The target is nitrogen regulatory protein P-II from Sphingomonadales, a member of a family of signalling proteins that regulate nitrogen metabolism. Its binding site is mostly helical, with the nonpolar Met, Ala and Leu side chains bordered by charged and polar ones.

Target sequence: MIETTPRERIEVLVDAPLAPRLADMAEAAGITGHTLIRTESGRGRHGDWSEDLISGATAKYIFLTIANPDRAETFLQMIAPLLDSHGLVVLRSTVDVIRPERF

The binder is a nanobody, numbered sequentially along its chain rather than by an antibody scheme.

Starting nanobody: QVQLQESGGGLVQAGGSLRLSCAKSGRTSDLIAMGWFRQAPGKEREFVAAILWSSGHANYADSVKGRFTILRDKGMNTAYLQMNSLEPEDTAVYYCAALDLNTETGDPPLFWGQGTQVTVSS

Structure prediction before any mutation:
């Protein structure tokens, strides 16, 4: 029987220059790990973006982390001032994790 | 421009209590959160507690839950860490941290204090 524990998965679509700030904010919330997923291209409400800088668009990453609910809520409230000013797209979901001591 | 003034450390016997304080100076009102980390000799720095400035919501490391309480005084721009039931394993340098979105600098928004020593004797 595999035991699972709920955790919060947070994904933030963010311009490449802002990604280090998200890491700092996650650290401030007590979150010890994250993954940056480089995206190839996409389309948003205010235009397209691409890894190919010839178009002039800024590359975007998905900042991914999984944390207990208290730390996830803290992190989400920390980034709230950036939602409109920097156009962040933020997803939160509850996931069951295997081996929860790692999160 | 942002500076953190820490105080309240010292030597205490096991089972005792200490209260750390951290006052933020500077002209911005973009303070989002304050908290504490600690580093014991030979160990990595670890998260202790943080409090959101607007809501007052706090979260804690599992190792300190129920013993430590983080509080804030918005009027004084000061956070407090009340540490009760101290154990020798709590011995460390405690660093205050502040998350402040000071857009004028463009620098990372996380600012650190110089640290204060807490020593718990057995």
């Amino acid at each position: 029987m595999i035991e699972t524990t709920p955790r919060e998965r947070i994904e933030v679509l963010v311009d490449a220059p802002l990604a280090p700030r998200l890491a700092d904010m996650a650290e401030a919330a007590g979150i010890t790990g994250h993954t940056l997923i480089r995206t190839e291209s996409g389309r948003g409400r205010h235009g397209d973006w691409s890894e190919d800088l010839i178009s002039g668009a800024t590359a975007k990453y998905i900042f991914l982390t999984i944390a207990n609910p208290d730390r996830a809520e803290t992190f989400l409230q920390m980034i709230a001032p950036l939602l409109d000013s920097h156009g962040l797209v933020v997803l939160r979901s509850t996931v069951d994790v295997i081996r929860p001591e790692r999160f | 421009q942002v500076q953190l003034q820490e105080s309240g450390g010292g030597l205490v016997q096991a089972g005792g209590s200490l209260r750390l304080s951290c006052a933020k100076s500077g002209r911005t009102s973009d303070l989002i959160a304050m908290g504490w980390f600690r580093q014991a000799p030979g160990k990595e720095r670890e998260f202790v507690a943080a409090i959101l400035w607007s809501s007052g919501h706090a979260n804690y490391a599992d190792s300190v839950k129920g013993r430590f309480t983080i509080l804030r005084d918005k009027g004084m721009n000061t956070a407090y860490l009340q540490m009760n039931s101290l154990e020798p394993e709590d011995t460390a340098v405690y660093y205050c941290a502040a998350l402040d979105l000071n857009t004028e600098t463009g620098d990372p928004p996380l600012f650190w204090g110089q640290g204060t020593q807490v020593t718990v004797s057995s």

Every structure and binding verdict here comes from computation, not experiment.

At the start, the nanobody's Ile32 (CDR1) touches target Met78. In CDR2, Leu52 rests on target Thr74, Gln77 and Met78, and Asn59 on Asp70. In CDR3, Leu99 meets target Met25 and Met78, Leu101 meets Met25, Pro81 and Leu82, Pro109 meets Arg21, and Leu110 meets Ala28. Framework Phe37 lies against target Glu27, and Phe47 against Ala29, Gly30 and Arg71.

Each mutant is made from the best design so far and compared with it. All swaps are in the nanobody.

## Mutant 1: N59R

What does N59R do in CDR2? Computed binding goes down. Asn59 sits against target Asp70, whose charge might seem to invite arginine, yet the mutant has no reliable placement on the target. The longer side chain may not fit, and target Arg71 is nearby. Asn59 stays.

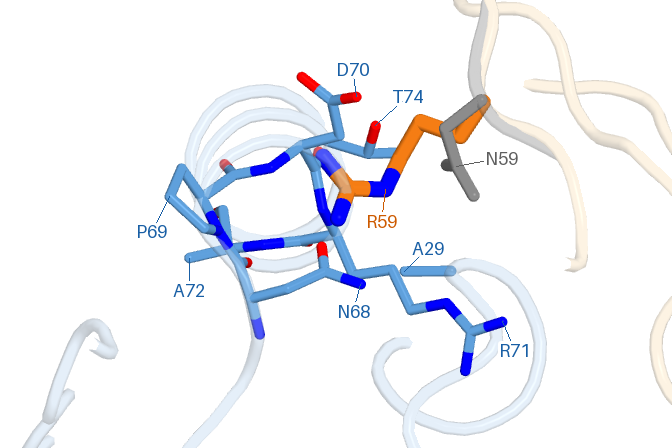
N59R is overlaid on the earlier pose near target Asp70 and Arg71, with the old side chain gray, the new one orange and target residues blue. The close-ups each come from a single predicted structure, whose polar contacts are dashed; the text follows the consensus of the predictions, so the two can differ.

## Mutant 2: S55T

How does S55T, also in CDR2, fare? It lowers computed binding. Ser55 only grazes target Gln77, but with threonine the complex becomes uncertain. So faint a contact does not explain the loss, though the extra methyl might disturb the loop. Ser55 stays.

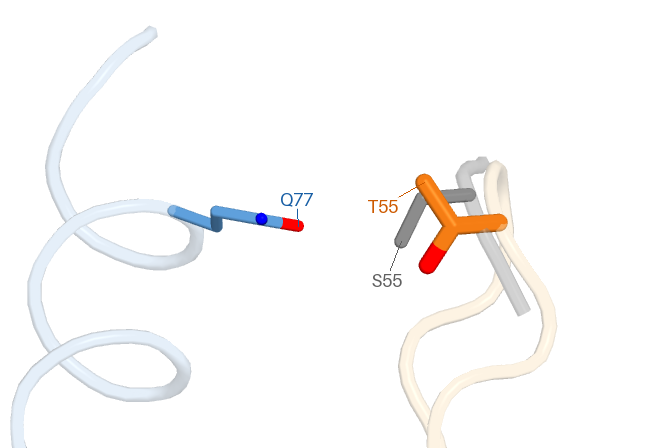
S55T is shown beside target Gln77.

## Mutant 3: H57F/L110V

What follows from H57F/L110V, in CDR2 and CDR3? Computed binding goes up. His57 only brushes target Asp70 and Thr74, whereas Phe57 lies against Asp70 and Glu73, plausibly covering the carbon portions of their side chains. Val110 keeps leucine's contact with target Ala28 and adds Asp24.

Elsewhere, the nanobody's Phe37 gains target Ala28 and Asn59 gains Arg71, while Leu52 loses Met78. Neither swap can be credited alone, and both are carried forward.

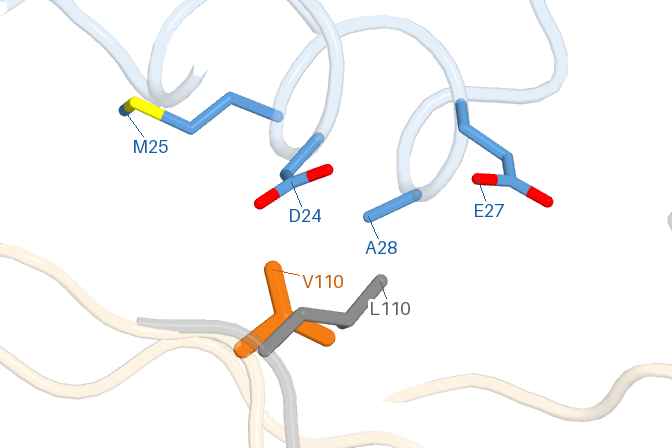
L110V is shown with target Asp24, Met25, Glu27 and Ala28.

## Mutant 4: F57H/L99G

What happens with F57H/L99G, in CDR2 and CDR3? Computed binding falls sharply, and no dependable pose remains. The pair removes the phenyl ring from target Asp70 and Glu73 and strips away the leucine touching Met25 and Met78. Glycine could leave a hydrophobic gap and loosen CDR3, but the two effects cannot be separated. Neither swap is kept.

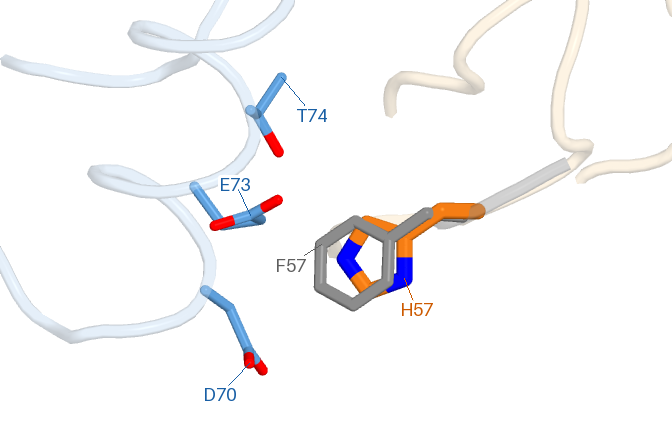
F57H is overlaid on the earlier pose by target Asp70, Glu73 and Thr74.

## Mutant 5: G106Q

Does G106Q in CDR3 change anything? Yes, computed binding rises. Gly106 has no consistent contact, while Gln106 lightly touches target Pro17, Leu18 and Arg21. The nanobody also gains contacts from Leu101 to target Leu82 and from Thr103 to Pro81, along with a backbone hydrogen bond between Asn102 and target Arg21. Replacing a flexible glycine may help settle the loop against the target. Gln106 joins the best design so far.

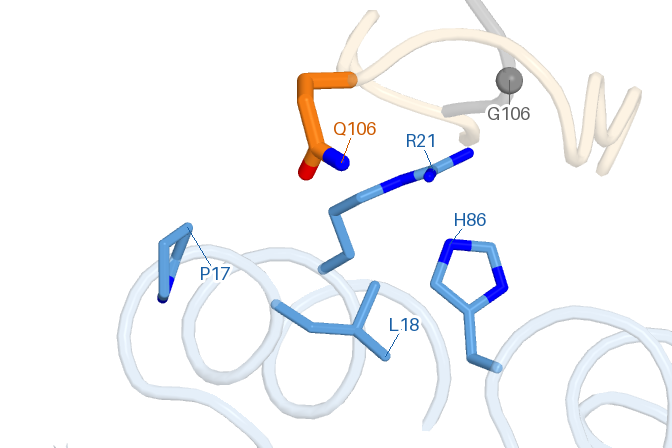
G106Q is shown near target Pro17, Leu18, Arg21 and His86, with the old binder laid onto the new pose.

## Mutant 6: A33V

What is the effect of A33V in CDR1? Computed binding drops steeply. Ala33 just reaches target Met78, and with valine the nanobody cannot be placed with confidence. A branched side chain probably needs more room than this spot offers, so Ala33 stays.

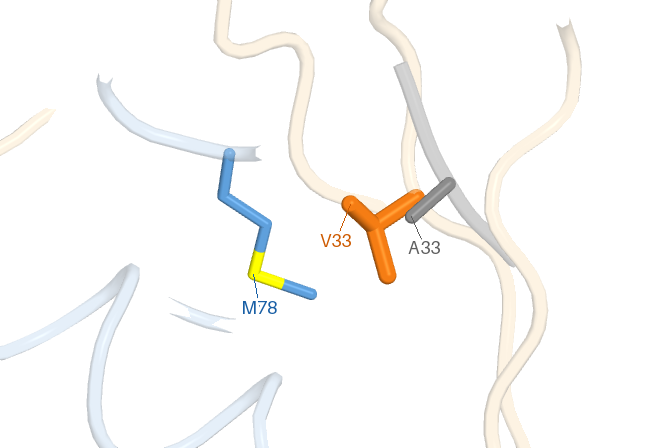
A33V is overlaid on the earlier pose beside target Met78.

## Mutant 7: I32F/T103I

How does I32F/T103I, in CDR1 and CDR3, compare? Computed binding is far lower. Ile32 rests on target Met78 and Thr103 on Pro81, and the mutant has no trustworthy pose. Both swaps add nonpolar bulk beside nonpolar partners, so shape may be the problem, though either could be responsible. Both are discarded.

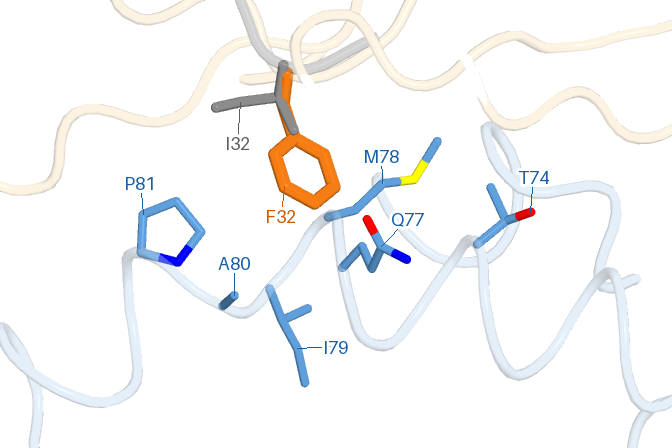
I32F is overlaid on the earlier pose near target Gln77, Met78 and Pro81.

## Mutant 8: F57R/N102Y

What comes of F57R/N102Y, in CDR2 and CDR3? Computed binding goes down a long way, leaving the pose unresolved. Arginine could in principle pair with target Asp70 and Glu73, but it gives up the ring that covers them. Asn102 has a backbone hydrogen bond to target Arg21, which tyrosine might upset by shifting the loop. The cause is not isolated, and neither swap is kept.

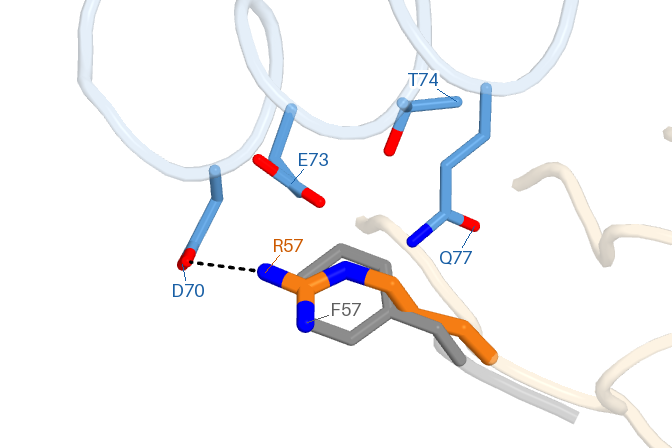
F57R is shown with target Asp70, Glu73, Thr74 and Gln77.

## Mutant 9: F57L

And F57L alone? Computed binding declines sharply. Where Phe57 lies against target Asp70 and Glu73, Leu57 merely skims Glu73 and Gln77. Its CDR2 neighbours suffer too: Leu52 loses target Thr74, and Asn59 loses Arg71. Hydrophobicity alone seems insufficient here, and the broad phenyl ring may help seat the whole loop. Phe57 stays.

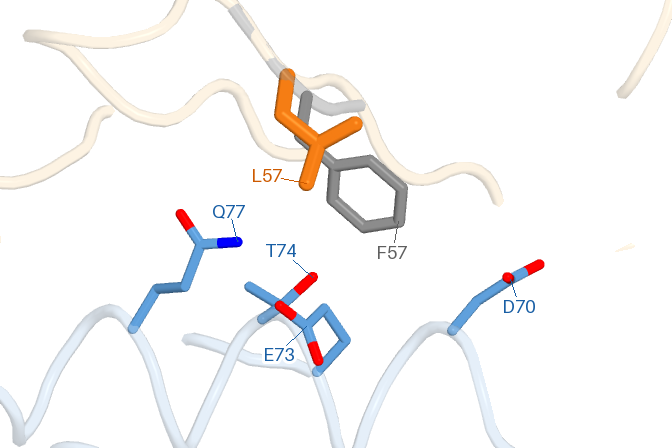
F57L is shown with target Asp70, Glu73, Thr74 and Gln77.

## Mutant 10: L52R/L99F

What does L52R/L99F do in CDR2 and CDR3? It brings a large fall in computed binding. Leu52 fits against target Thr74 and Gln77, and Leu99 against Met25 and Met78, but the mutant finds no convincing position. A charge at the first spot or a rigid ring at the second could spoil the fit. Both leucines stay.

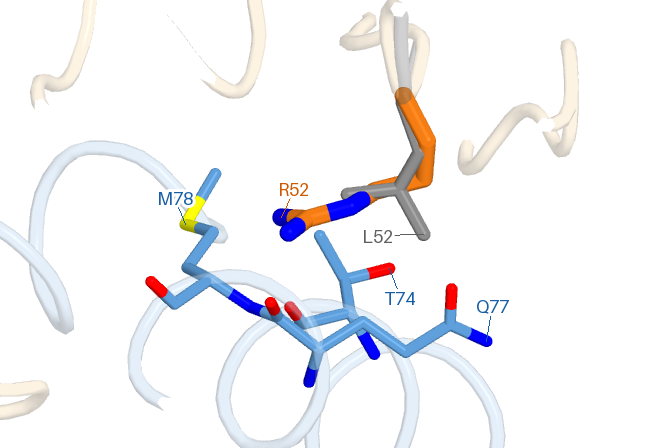
L52R is overlaid on the earlier pose by target Thr74, Gln77 and Met78.

## Mutant 11: L52Y

How does L52Y perform by itself? Computed binding is much reduced. Leucine's contacts with target Thr74 and Gln77 give way to an uncertain complex. This swap alone is enough, suggesting that the space against the helix is too tight for tyrosine or unsuited to its hydroxyl. It is dropped.

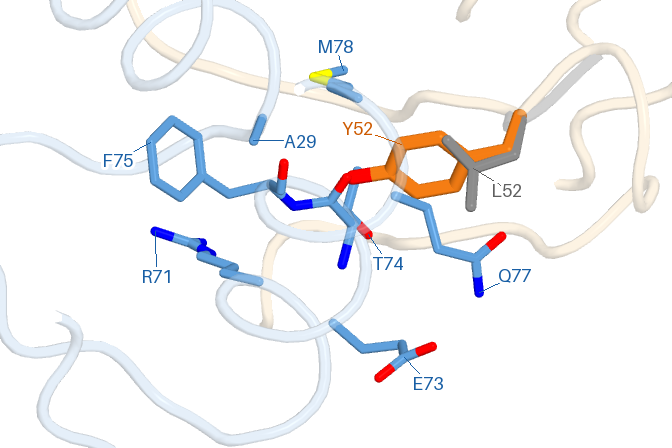
L52Y is overlaid on the earlier pose near target Thr74, Gln77 and Met78.

## Mutant 12: L52F/N102T

What about L52F/N102T, in CDR2 and CDR3? Computed binding goes far down, with no reliable pose. Phenylalanine puts a ring with no hydroxyl where Leu52 meets target Thr74 and Gln77, so the result is consistent with crowding. However, threonine could also disturb the backbone hydrogen bond between Asn102 and target Arg21. Neither swap is kept.

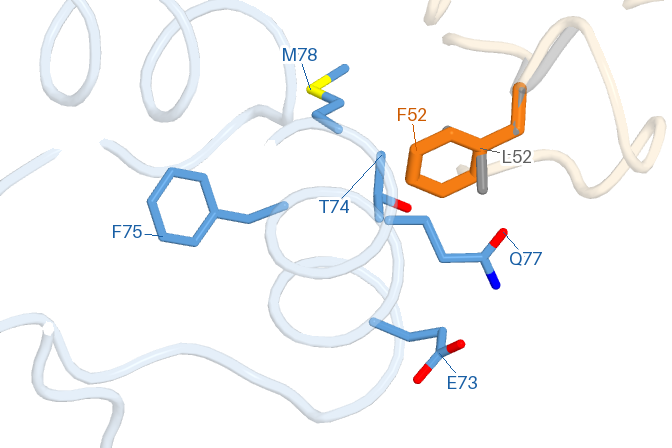
L52F is overlaid on the earlier pose near target Thr74, Gln77 and Met78.

## Mutant 13: I32D

Where does I32D in CDR1 lead? Computed binding sinks by a wide margin. Ile32 gives target Met78 a nonpolar partner, whereas the aspartate mutant has no settled placement. Shielding a carboxylate from water against methionine is probably costly. Ile32 stays.

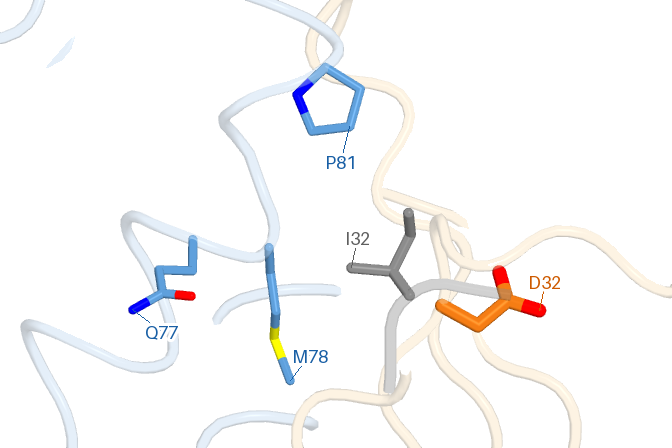
I32D is overlaid on the earlier pose by target Gln77, Met78 and Pro81.

## Mutant 14: N59E/P109Q

What results from N59E/P109Q, in CDR2 and CDR3? Computed binding is far weaker, and the pose is in doubt. Asn59 touches target Asp70 and Arg71, so glutamate could be repelled by one even while attracted to the other. Glutamine replaces a rigid proline that by now rests on target Met25. Either swap may contribute, and both are discarded.

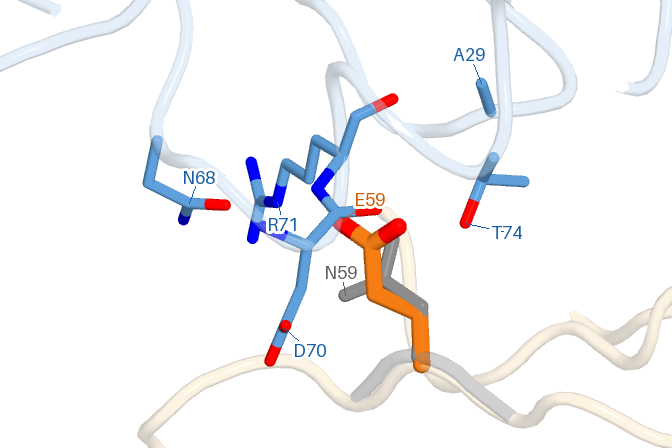
N59E is overlaid on the earlier pose near target Ala29, Asp70 and Arg71.

## Mutant 15: L99V/D107N

How does L99V/D107N in CDR3 turn out? Computed binding stays about level. Val99 still touches target Met25 and Met78, and Asn107 retains the backbone hydrogen bond to Arg21, a bond that needs no side-chain charge. The nanobody's Ala33 gains target Met78, while Asn102 loses its bond to Arg21 and Thr103 loses Pro81. These conservative swaps seem tolerated together, but they are not carried forward.

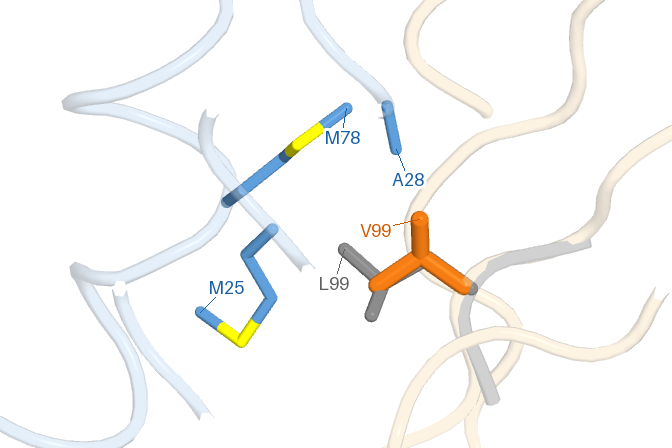
L99V is shown with target Met25, Ala28 and Met78.

## Mutant 16: P109R

What does P109R do in CDR3? Computed binding goes up. Pro109 touches target Met25, while Arg109 lies against Arg21 despite their like charges, so that contact does not readily explain the gain.

Other contacts shift as well. The nanobody's Ser55 forms a hydrogen bond to target Gln77, Gln106 forms one to Ser85, and Ala33 settles on Met78, while Leu101 loses Met25, Pro81 and Leu82. Removing proline may let CDR3 rearrange favorably. Arg109 is carried forward.

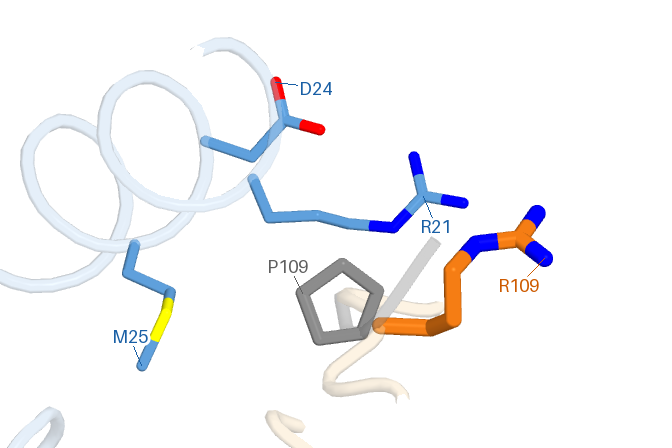
P109R is shown with target Arg21, Asp24 and Met25.

## Mutant 17: L52H/D107Y

What is the outcome of L52H/D107Y, in CDR2 and CDR3? Computed binding drops heavily, and no credible pose emerges. Histidine puts a polar ring where Leu52 meets target Thr74 and Gln77. Tyrosine removes the charge from Asp107, which now forms a salt bridge with target Arg21. Either could account for the loss, and neither is kept.

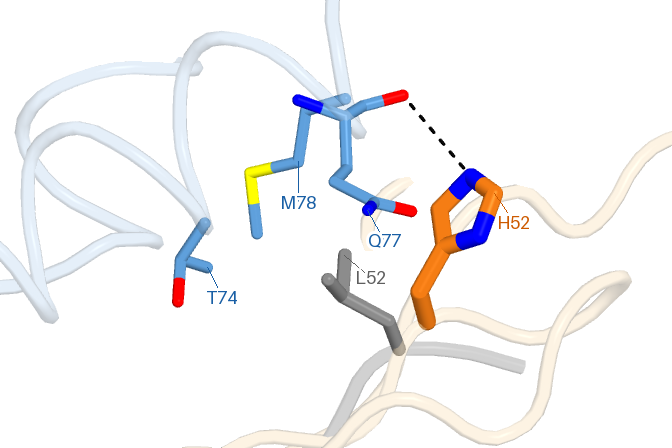
L52H is overlaid on the earlier pose by target Thr74, Gln77 and Met78.

## Mutant 18: N59Y

How does N59Y in CDR2 fare? Computed binding goes down markedly. Asn59 now hydrogen-bonds to the backbone of target Ala29 while touching Asp70 and Arg71, and tyrosine leaves the complex poorly defined. Arginine, glutamate and tyrosine all reach farther than asparagine, suggesting that this spot suits a short polar side chain. Asn59 stays.

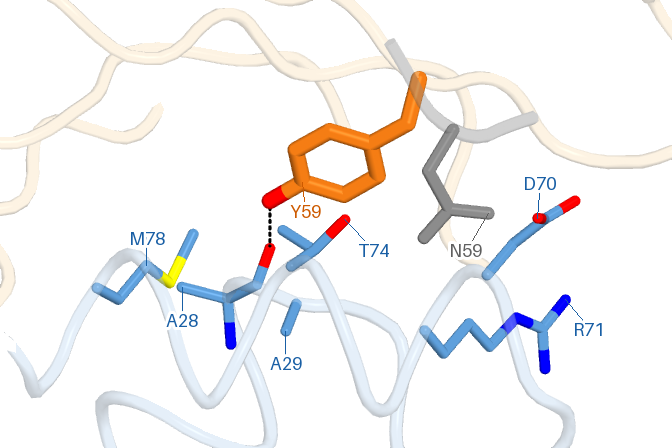
N59Y is overlaid on the earlier pose near target Ala29, Asp70 and Arg71.

## The best design overall

Mutant 16 is the best design, carrying H57F/G106Q/P109R/L110V. Its computed binding is far above that of the starting nanobody, and its interface is predicted with confidence.

Final nanobody: QVQLQESGGGLVQAGGSLRLSCAKSGRTSDLIAMGWFRQAPGKEREFVAAILWSSGFANYADSVKGRFTILRDKGMNTAYLQMNSLEPEDTAVYYCAALDLNTETQDPRVFWGQGTQVTVSS

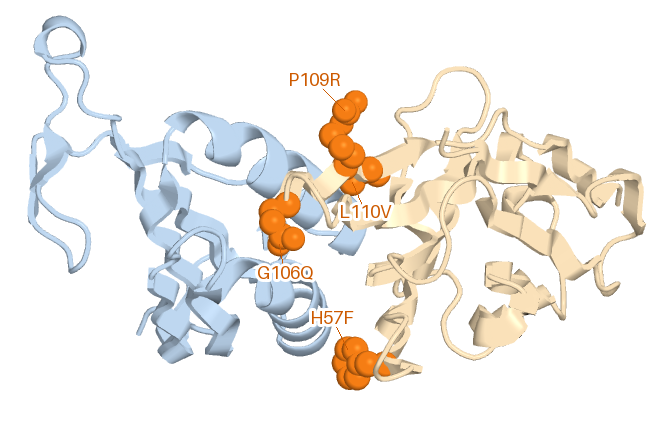
The final complex shows the target in pale blue, the nanobody in pale orange and the side chains changed from the start as orange spheres.

## What this target wants

The predictions favor compact nonpolar side chains around target Met25 and Met78, supplied by the nanobody's Ile32, Ala33 and Leu99. Valine at 99 appears tolerable. Framework Phe37 and Phe47 cover target Glu27 through Gly30, and Arg45 forms a salt bridge with Glu27, though these positions are untested.

In CDR2, they favor Leu52 against target Thr74 and Gln77, Ser55 bonding to Gln77, and a phenyl ring at 57 over Asp70 and Glu73. The short amide of Asn59 suits the backbone of target Ala29.

In CDR3, the favored arrangement has Gln106 bonding to target Ser85 and His86, Asp107 pairing with Arg21, and Pro108 nestled among Leu18, Arg21, Met25 and Leu82. Arg109 may help through loop shape, and Val110 covers target Asp24 and Ala28.

The predictions argue against aspartate at 32, branching at 33 or 55, leucine at 57 and longer side chains at 59. Rings or charge at 52 and glycine or phenylalanine at 99 also look risky, although only tyrosine at 52 is tested alone. Overall, close fit appears to matter more than added bulk or simply matching a nearby charge.